Target, an Lrp/AsnC family transcriptional regulator from Alphaproteobacteria: MDNLDRKLLSALRHNARAALSDLAQELGVTRATVRNRIDRLEQAGEILGYSVVMKGDTATEPVRGLMMIGIEGRGTERIMRQLKGLNTVRSVYSTNGRWDVIAEIGTDSLEAFDEALTQIRRFDGVSTSETSLLLSAKK

Starting binder, a nanobody (VHH): QVQLQESGGGLVQPGGSLRLSCAASGSISSINLVGWYRQAPGKQREPVAISSSGGGTAYAEPVKGRFTISRDNAQNKVYLQMNSLKPEDTAVYYCWLDGYGRGPDSWGQGTQVTVSS

This is the structural model for those sequences.
Amino acid sequence: MDNLDRKLLSALRHNARAALSDLAQELGVTRATVRNRIDRLEQAGEILGYSVVMKGDTATEPVRGLMMIGIEGRGTERIMRQLKGLNTVRSVYSTNGRWDVIAEIGTDSLEAFDEALTQIRRFDGVSTSETSLLLSAKK
Amino acid sequence: QVQLQESGGGLVQPGGSLRLSCAASGSISSINLVGWYRQAPGKQREPVAISSSGGGTAYAEPVKGRFTISRDNAQNKVYLQMNSLKPEDTAVYYCWLDGYGRGPDSWGQGTQVTVSS
């Protein structure tokens, strides 16, 4: 992947609907060059696809947080399954280093958020946790 | 273990304001969640406002727009500005620090807020 490819990918990241002529002008190449480069990047798997970001995609639960979880002993897989079973848990990741699991929590109220934290901390094997409230997504 | 002491409670008329303060005996700059809970007579203790170290805040619905949580990491204090107080806000208010590492949560002794004419 050369420098032109990187500039093209950056432009598409900001506007995937940019016209070929606009991209060609921005990059100082022909429309045919832009088209061929996009086709190559797609076939090579450097571009996996495109998506629509809707207004609703950025509207999430009123209270959101990332809970970092330390687990003593065995049970990481069991705890991840327990987390995935909670309606309030959007995503669960295993990780390495200081923490073992990260869970994204989203709830409709502060009361529900507090209940979710309390419930998770009572799971057998959860020894430590640290939670940060999410402010807003940046694009 | 961090000790917490609340102040600023009292008797106030409906529509009045109070500012609660919570002094921590140790550093709060590394604690992710701090906040205020309250317990009215005959009710369970409930969260009122929570602040994260990154600046995020969350409020219980009955207090949104009226209450503002803030924290002063340099002085190890947490505040709750309570405006437009209502009789329903009458409760004991507790300062809270989320457990960090292997400890239980830290709670203050509570300060009474009474909203009555």

The nanobody starts against a target strand carrying Glu130, Thr131 and Leu133, and a neighboring helix carrying Leu110, Glu111, Asp114 and Arg121. CDR1 and CDR2 lie mainly along the strand, framework residues meet the helix, and CDR3 reaches both. Numbering is sequential along each chain and follows no antibody scheme. All structures and binding changes here are computed predictions, not experimental observations.

## Design 1

In p.Leu33Phe + p.Gly55Leu + p.Tyr100Gln, all three CDRs change. Binder Leu33 rests on target Thr131 and Leu133, Gly55 grazes target Leu135, and Tyr100 lies against target Glu130. The combination underperforms the start in silico. It yields no reliable pose, and the loss cannot be assigned to any one replacement.

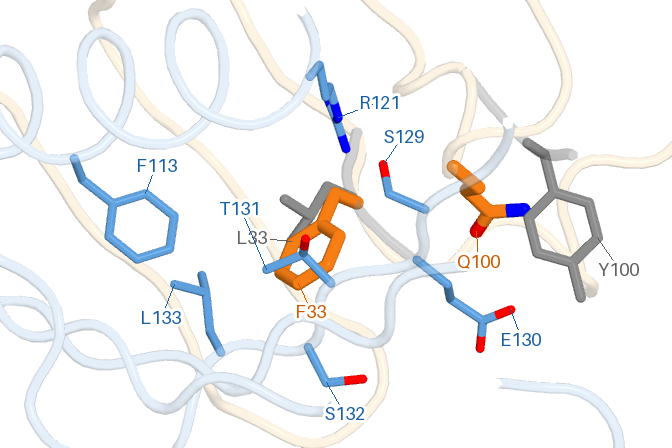
Binder p.Leu33Phe + p.Tyr100Gln is overlaid on the starting pose near target Glu130, Thr131 and Leu133, with old side chains gray, new ones orange and target residues blue. In every panel, a dashed line is a polar contact in that particular model; the description keeps to bonds found in a majority of the models.

## Design 2

The replacements are p.Ser52Leu + p.Arg102Gln + p.Asp105Trp. Binder Ser52 touches target Leu133, Arg102 forms a salt bridge with target Glu72, and Asp105 just reaches target Arg121. The modelled interaction gets weaker, and the binder's placement becomes uncertain. Removing the salt bridge may contribute, but that change is not tested alone.

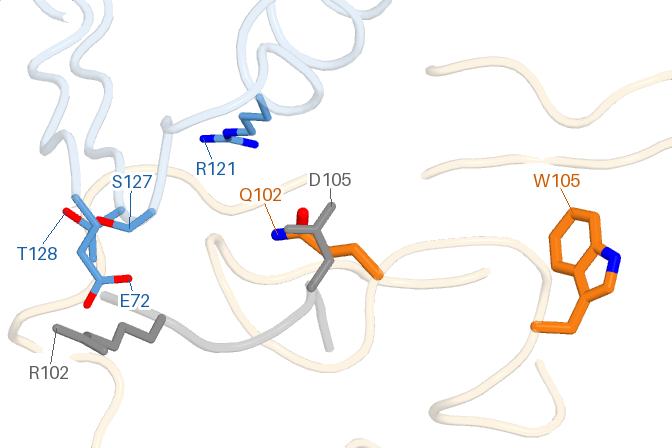
Binder p.Arg102Gln + p.Asp105Trp is overlaid on the starting pose near target Glu72 and Arg121.

## Design 3

On its own, p.Asn32Leu replaces a CDR1 amide that hydrogen-bonds to target Glu130. This is computed to be unfavorable. No dependable pose emerges, but a leucine side chain cannot make that hydrogen bond, which may explain the loss.

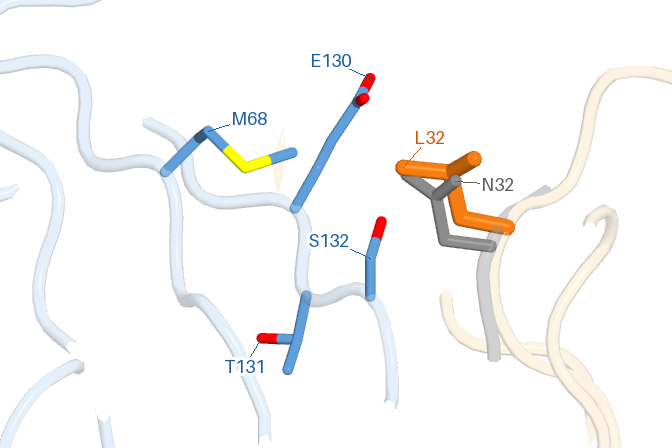
Binder p.Asn32Leu is shown with target Met68, Glu130, Thr131 and Ser132.

## Design 4

With p.Asn32Asp, the same partner of target Glu130 keeps its shape and gains a negative charge. The design comes out behind in the prediction. Repulsion between the carboxylates is a plausible cause, though the pose is too uncertain to confirm it.

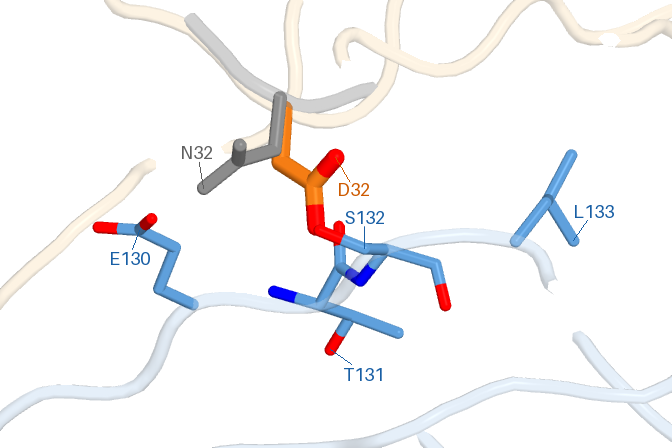
Binder p.Asn32Asp is overlaid on the starting pose beside target Glu130 through Leu133.

## Design 5

Next is p.Leu33His + p.Gly54Pro + p.Gly55Leu. Binder Leu33 sits on target Thr131 and Leu133, while both CDR2 glycines skim target Leu135. The set underperforms in silico, leaving the start as the running best. There is no trustworthy pose to inspect. A polar ring on a hydrophobic patch, or a loop deprived of flexible glycines, could be responsible.

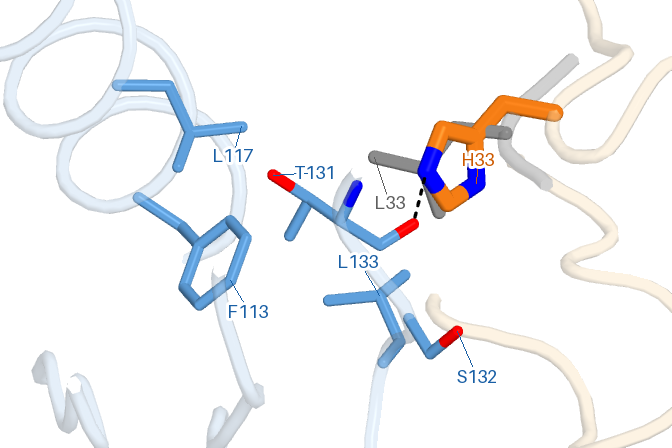
Binder p.Leu33His is shown among target Phe113, Leu117, Thr131 and Leu133.

## Design 6

In CDR3, p.Pro104Leu replaces a proline that has no consistent contact with the target. The design comes out ahead in the prediction and becomes the running best. Leucine finds no consistent partner here either, so direct contacts do not explain the gain. Lifting proline's backbone constraint may let the loop settle differently.

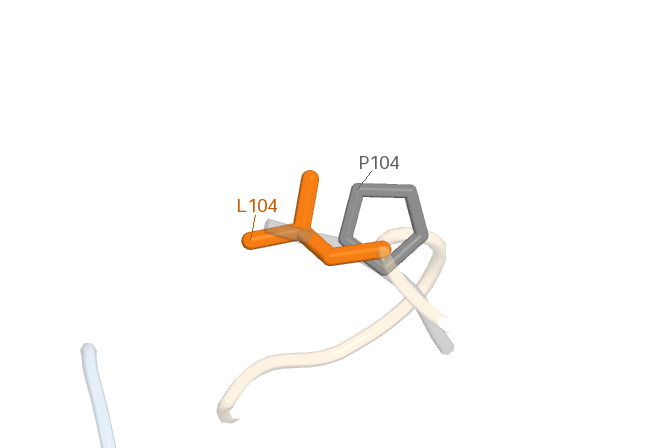
Binder p.Pro104Leu is shown with no target residue near enough to draw.

## Design 7

The replacement p.Gly101Gln adds a side chain where CDR3 lightly brushes target Ser127. The modelled interaction is essentially unchanged, so glycine stays. Glutamine only grazes target Ser127 and Thr128, while binder Tyr100 shifts from target Glu130 to target Trp99 and Thr128. The loop appears to trade contacts without net benefit.

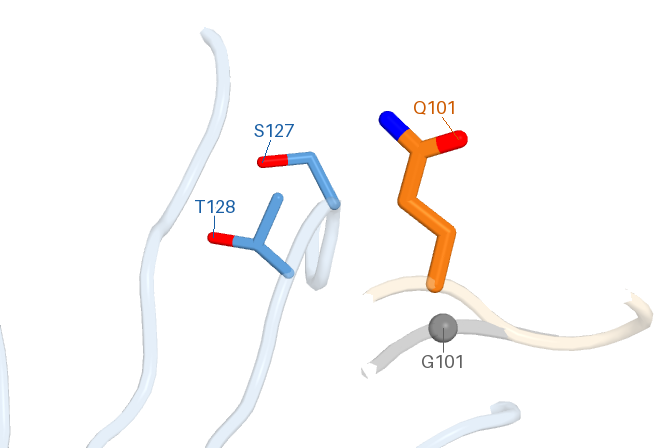
Binder p.Gly101Gln is shown beside target Ser127 and Thr128.

## Design 8

Binder Asp98 forms a salt bridge with target Arg121, and p.Asp98Glu lengthens it by a methylene. This outperforms the running best in silico and is carried forward. In place of the bridge, Glu98 lies against target Thr131 and hydrogen-bonds to its side chain and backbone. The extra reach probably gives the acid access to the strand. Elsewhere, the backbone of binder Gly99 bonds to target Arg121, binder Ile50 gains packing against target Phe113 and Leu133, and binder Tyr100 leaves target Glu130.

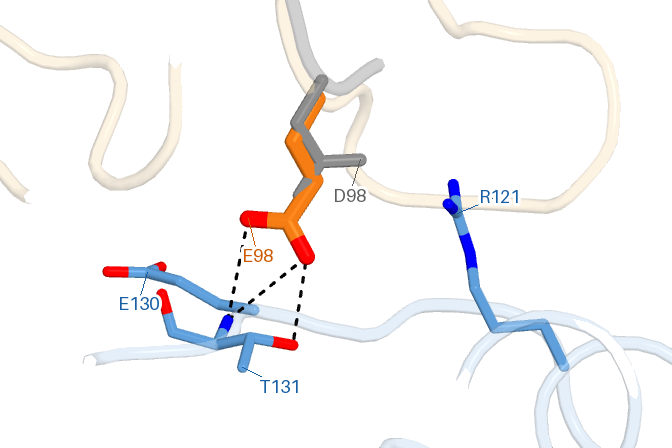
Binder p.Asp98Glu is shown with target Arg121, Glu130 and Thr131.

## Design 9

With p.Glu98Asn, a shorter, neutral amide replaces the acid bonded to target Thr131. The change is computed to be unfavorable, and Glu98 is retained. Asn98 hydrogen-bonds to target Arg121 and gives up Thr131, while binder Ile50 and Tyr100 lose target Phe113 and Thr128, respectively. Both shorter residues tried here engage the arginine rather than the strand, suggesting that length matters.

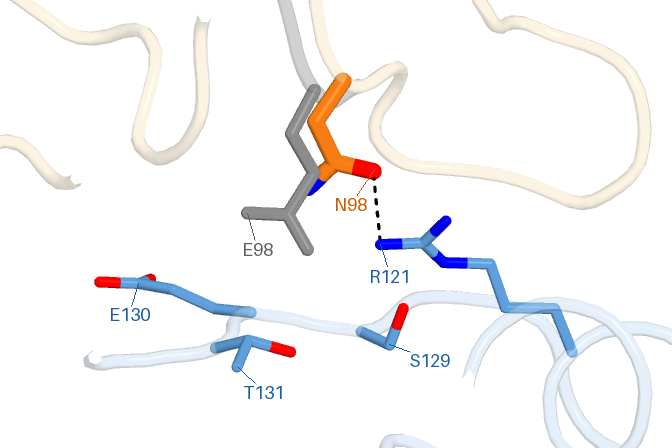
Binder p.Glu98Asn is shown with target Arg121, Ser129 and Thr131.

## Design 10

In the running best, binder Asp105 forms a salt bridge with target Arg121, and p.Asp105Gln removes its charge. The modelled interaction gets stronger, and the replacement is kept. Gln105 rests against the arginine, while binder Glu98 takes over the salt bridge and adds a hydrogen bond to target Ser129. Binder Gly99 loses its backbone bond to target Arg121, and binder Tyr100 loses both its packing against target Thr128 and its backbone bond with target Ser129. One reading is that removing a competing acid frees the arginine for a better-placed partner.

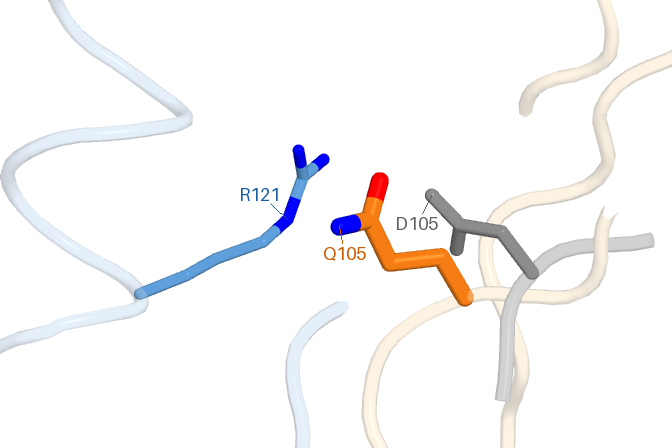
Binder p.Asp105Gln is shown next to target Arg121.

## Design 11

Binder Asn32 now touches target Glu130 and hydrogen-bonds to target Ser132 and the Thr131 backbone. The replacement p.Asn32Tyr puts an aromatic ring there. It comes out far behind in the prediction. Tyrosine contacts target Met68, Glu130 and Thr131 but makes neither hydrogen bond. Its bulk may keep CDR1 from sitting close to the strand.

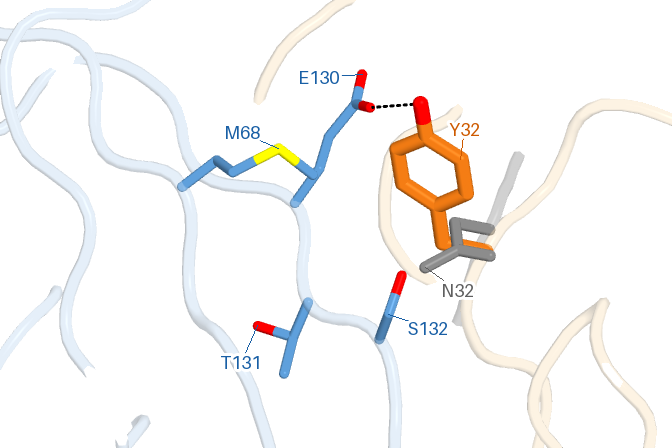
Binder p.Asn32Tyr is shown with target Met68, Glu130, Thr131 and Ser132.

## Design 12

This design combines p.Asn32Gly + p.Ser52Asp + p.Gly56Met. Binder Asn32 engages target Glu130 through Ser132, Ser52 touches target Leu133, and Gly56 skims target Leu133 and Leu135. The combination is computed to be favorable and becomes the running best.

Gly32 keeps only glancing contact with the strand. Asp52 lies against target Ser132 and Leu133 and hydrogen-bonds to the latter's backbone, while Met56 covers target Leu133 and Leu135. These CDR2 gains may outweigh the lost CDR1 bonds, though this design alone cannot apportion the credit.

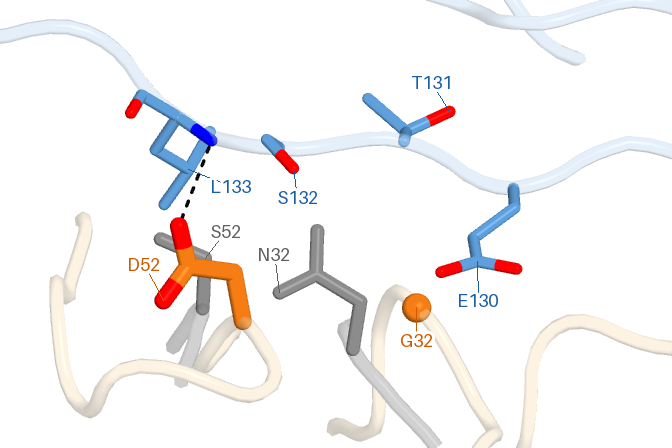
Binder p.Asn32Gly + p.Ser52Asp is shown along target Glu130 through Leu133.

## Design 13

The replacement p.Leu33Ile moves the branch point of the side chain resting on target Thr131 and Leu133. The modelled interaction gets weaker, so leucine stays. Isoleucine keeps the same partners, but binder Leu104 loses the contacts it has by now acquired with target Arg121 and Ser127. A like-charge approach between binder Glu46 and target Glu111 also disappears. These distant changes suggest that branching nearer the backbone shifts how the nanobody sits.

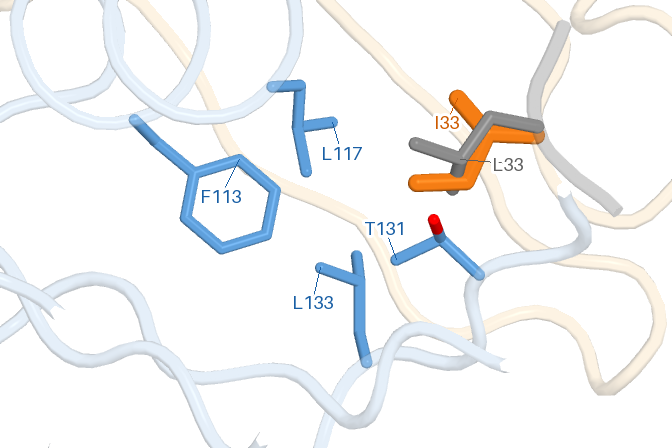
Binder p.Leu33Ile is shown among target Phe113, Leu117, Thr131 and Leu133.

## Design 14

The replacements are p.Ile50Leu + p.Asp52Ile + p.Gly99Ser. Binder Ile50 nestles among target Leu110, Phe113 and Leu133, Asp52 bonds to the target Leu133 backbone, and Gly99 brushes target Thr128 and Ser129. The set underperforms by a wide margin in silico and cannot be placed reliably. Isoleucine at 52 cannot supply aspartate's hydrogen bond, but either accompanying change could also contribute.

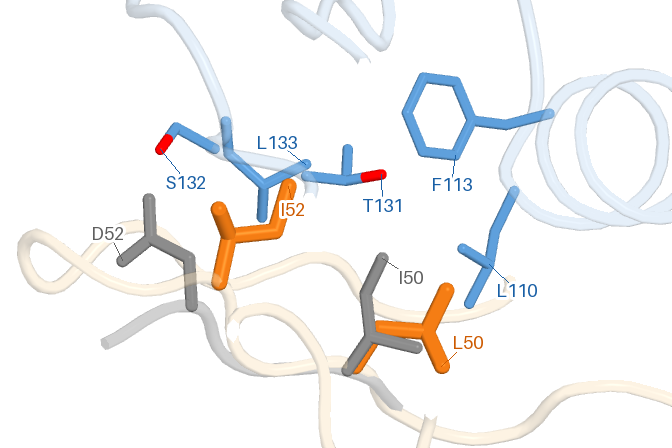
Binder p.Ile50Leu + p.Asp52Ile is overlaid on the running best's pose near target Leu110, Phe113 and Leu133.

## Design 15

Here p.Leu33Phe appears alone, enlarging the binder side chain over target Thr131 and Leu133. It is computed to be strongly unfavorable. The ring keeps those partners and also reaches target Phe113, Leu117 and Ser132. Touching more residues need not mean a better fit, and the ring probably crowds a space suited to leucine.

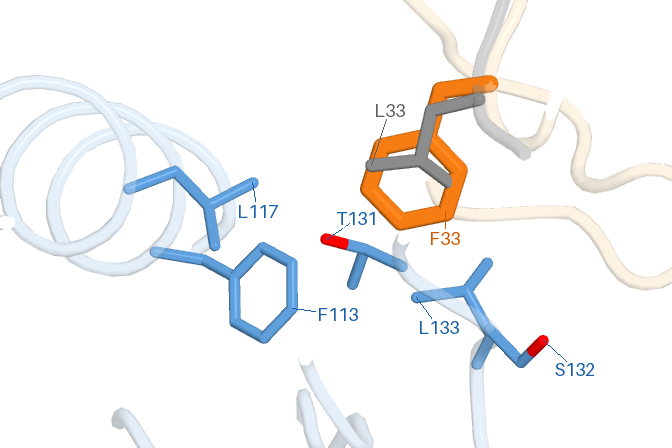
Binder p.Leu33Phe is shown among target Phe113, Leu117 and Thr131 through Leu133.

## Design 16

With p.Asp52Tyr, a large phenol replaces the acid that touches target Ser132 and bonds to the target Leu133 backbone. The modelled interaction gets much weaker. Tyrosine contacts both residues but hydrogen-bonds to Ser132 instead, and binder Gln105 gains a hydrogen bond to target Arg121. Neither seems to make up for the lost backbone bond.

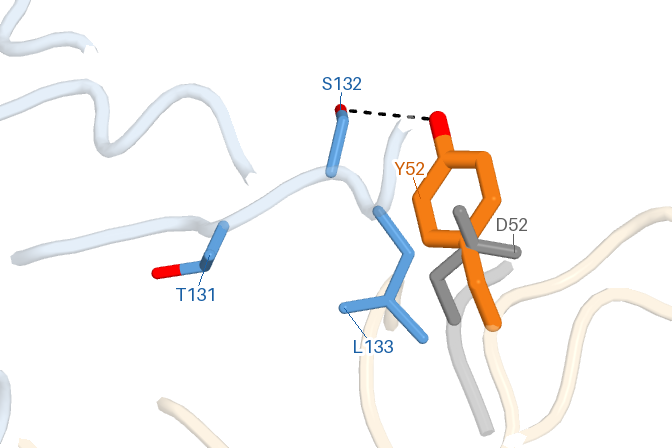
Binder p.Asp52Tyr is shown with target Thr131, Ser132 and Leu133.

## Design 17

The replacement p.Asp52Ser restores the starting residue at the position bonded to the target Leu133 backbone, leaving binder Gly32 and Met56 in place. It comes out far behind the running best in the prediction. Serine still touches target Leu133 but loses the hydrogen bond and the contact with target Ser132. This isolates Asp52 as important in this background, probably because its carboxylate reaches the strand backbone.

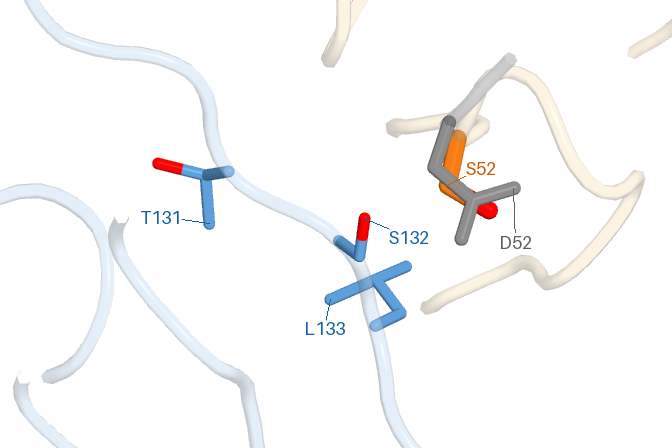
Binder p.Asp52Ser is shown with target Thr131, Ser132 and Leu133.

## The resulting binder

Design 12 is the overall best, carrying p.Asn32Gly + p.Ser52Asp + p.Gly56Met + p.Asp98Glu + p.Pro104Leu + p.Asp105Gln. It far outperforms the start in silico, although confidence in its predicted interface is only moderate.

Its sequence: QVQLQESGGGLVQPGGSLRLSCAASGSISSIGLVGWYRQAPGKQREPVAISDSGGMTAYAEPVKGRFTISRDNAQNKVYLQMNSLKPEDTAVYYCWLEGYGRGLQSWGQGTQVTVSS

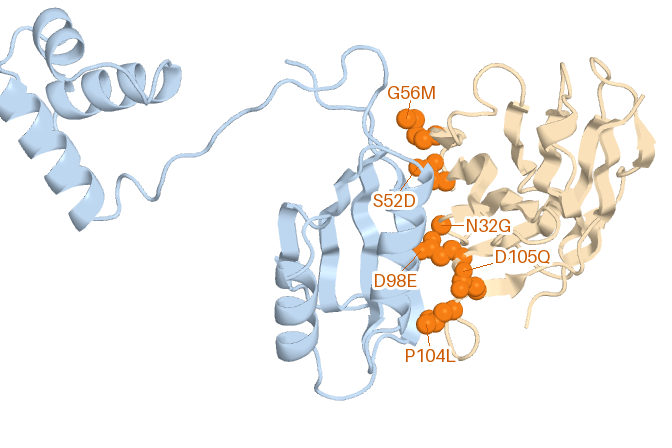
The whole final complex is shown with the target pale blue, the binder pale orange and side chains that differ from the start as orange spheres.

## What this target wants

The predictions favor polar side chains that reach the backbone of the target strand. Binder Asp52 bonds to target Leu133, and binder Glu98 bonds to target Thr131 while also engaging target Ser129 and Arg121. Serine or tyrosine at 52 and shorter residues at 98 are disfavored. Near the arginine, neutral Gln105 is preferred to another binder acid. Leucine is preferred to proline at binder position 104, where it ends up against target Arg121, Ser127 and Thr128.

The predictions also favor closely fitted aliphatic packing around target Leu133. Binder position 33 prefers leucine to isoleucine or phenylalanine. Binder Ile50 spans target Leu110, Phe113 and Leu133, and binder Met56 extends the cover to target Leu135, though neither is tested alone. Framework Tyr37 and Pro47 meet the target helix around Asp114 and are never varied.

At binder position 32, the predictions tolerate asparagine, or glycine alongside the CDR2 changes, and disfavor leucine, aspartate and tyrosine. They argue most consistently against aromatic bulk at binder positions 32, 33 and 52, even where it adds contacts.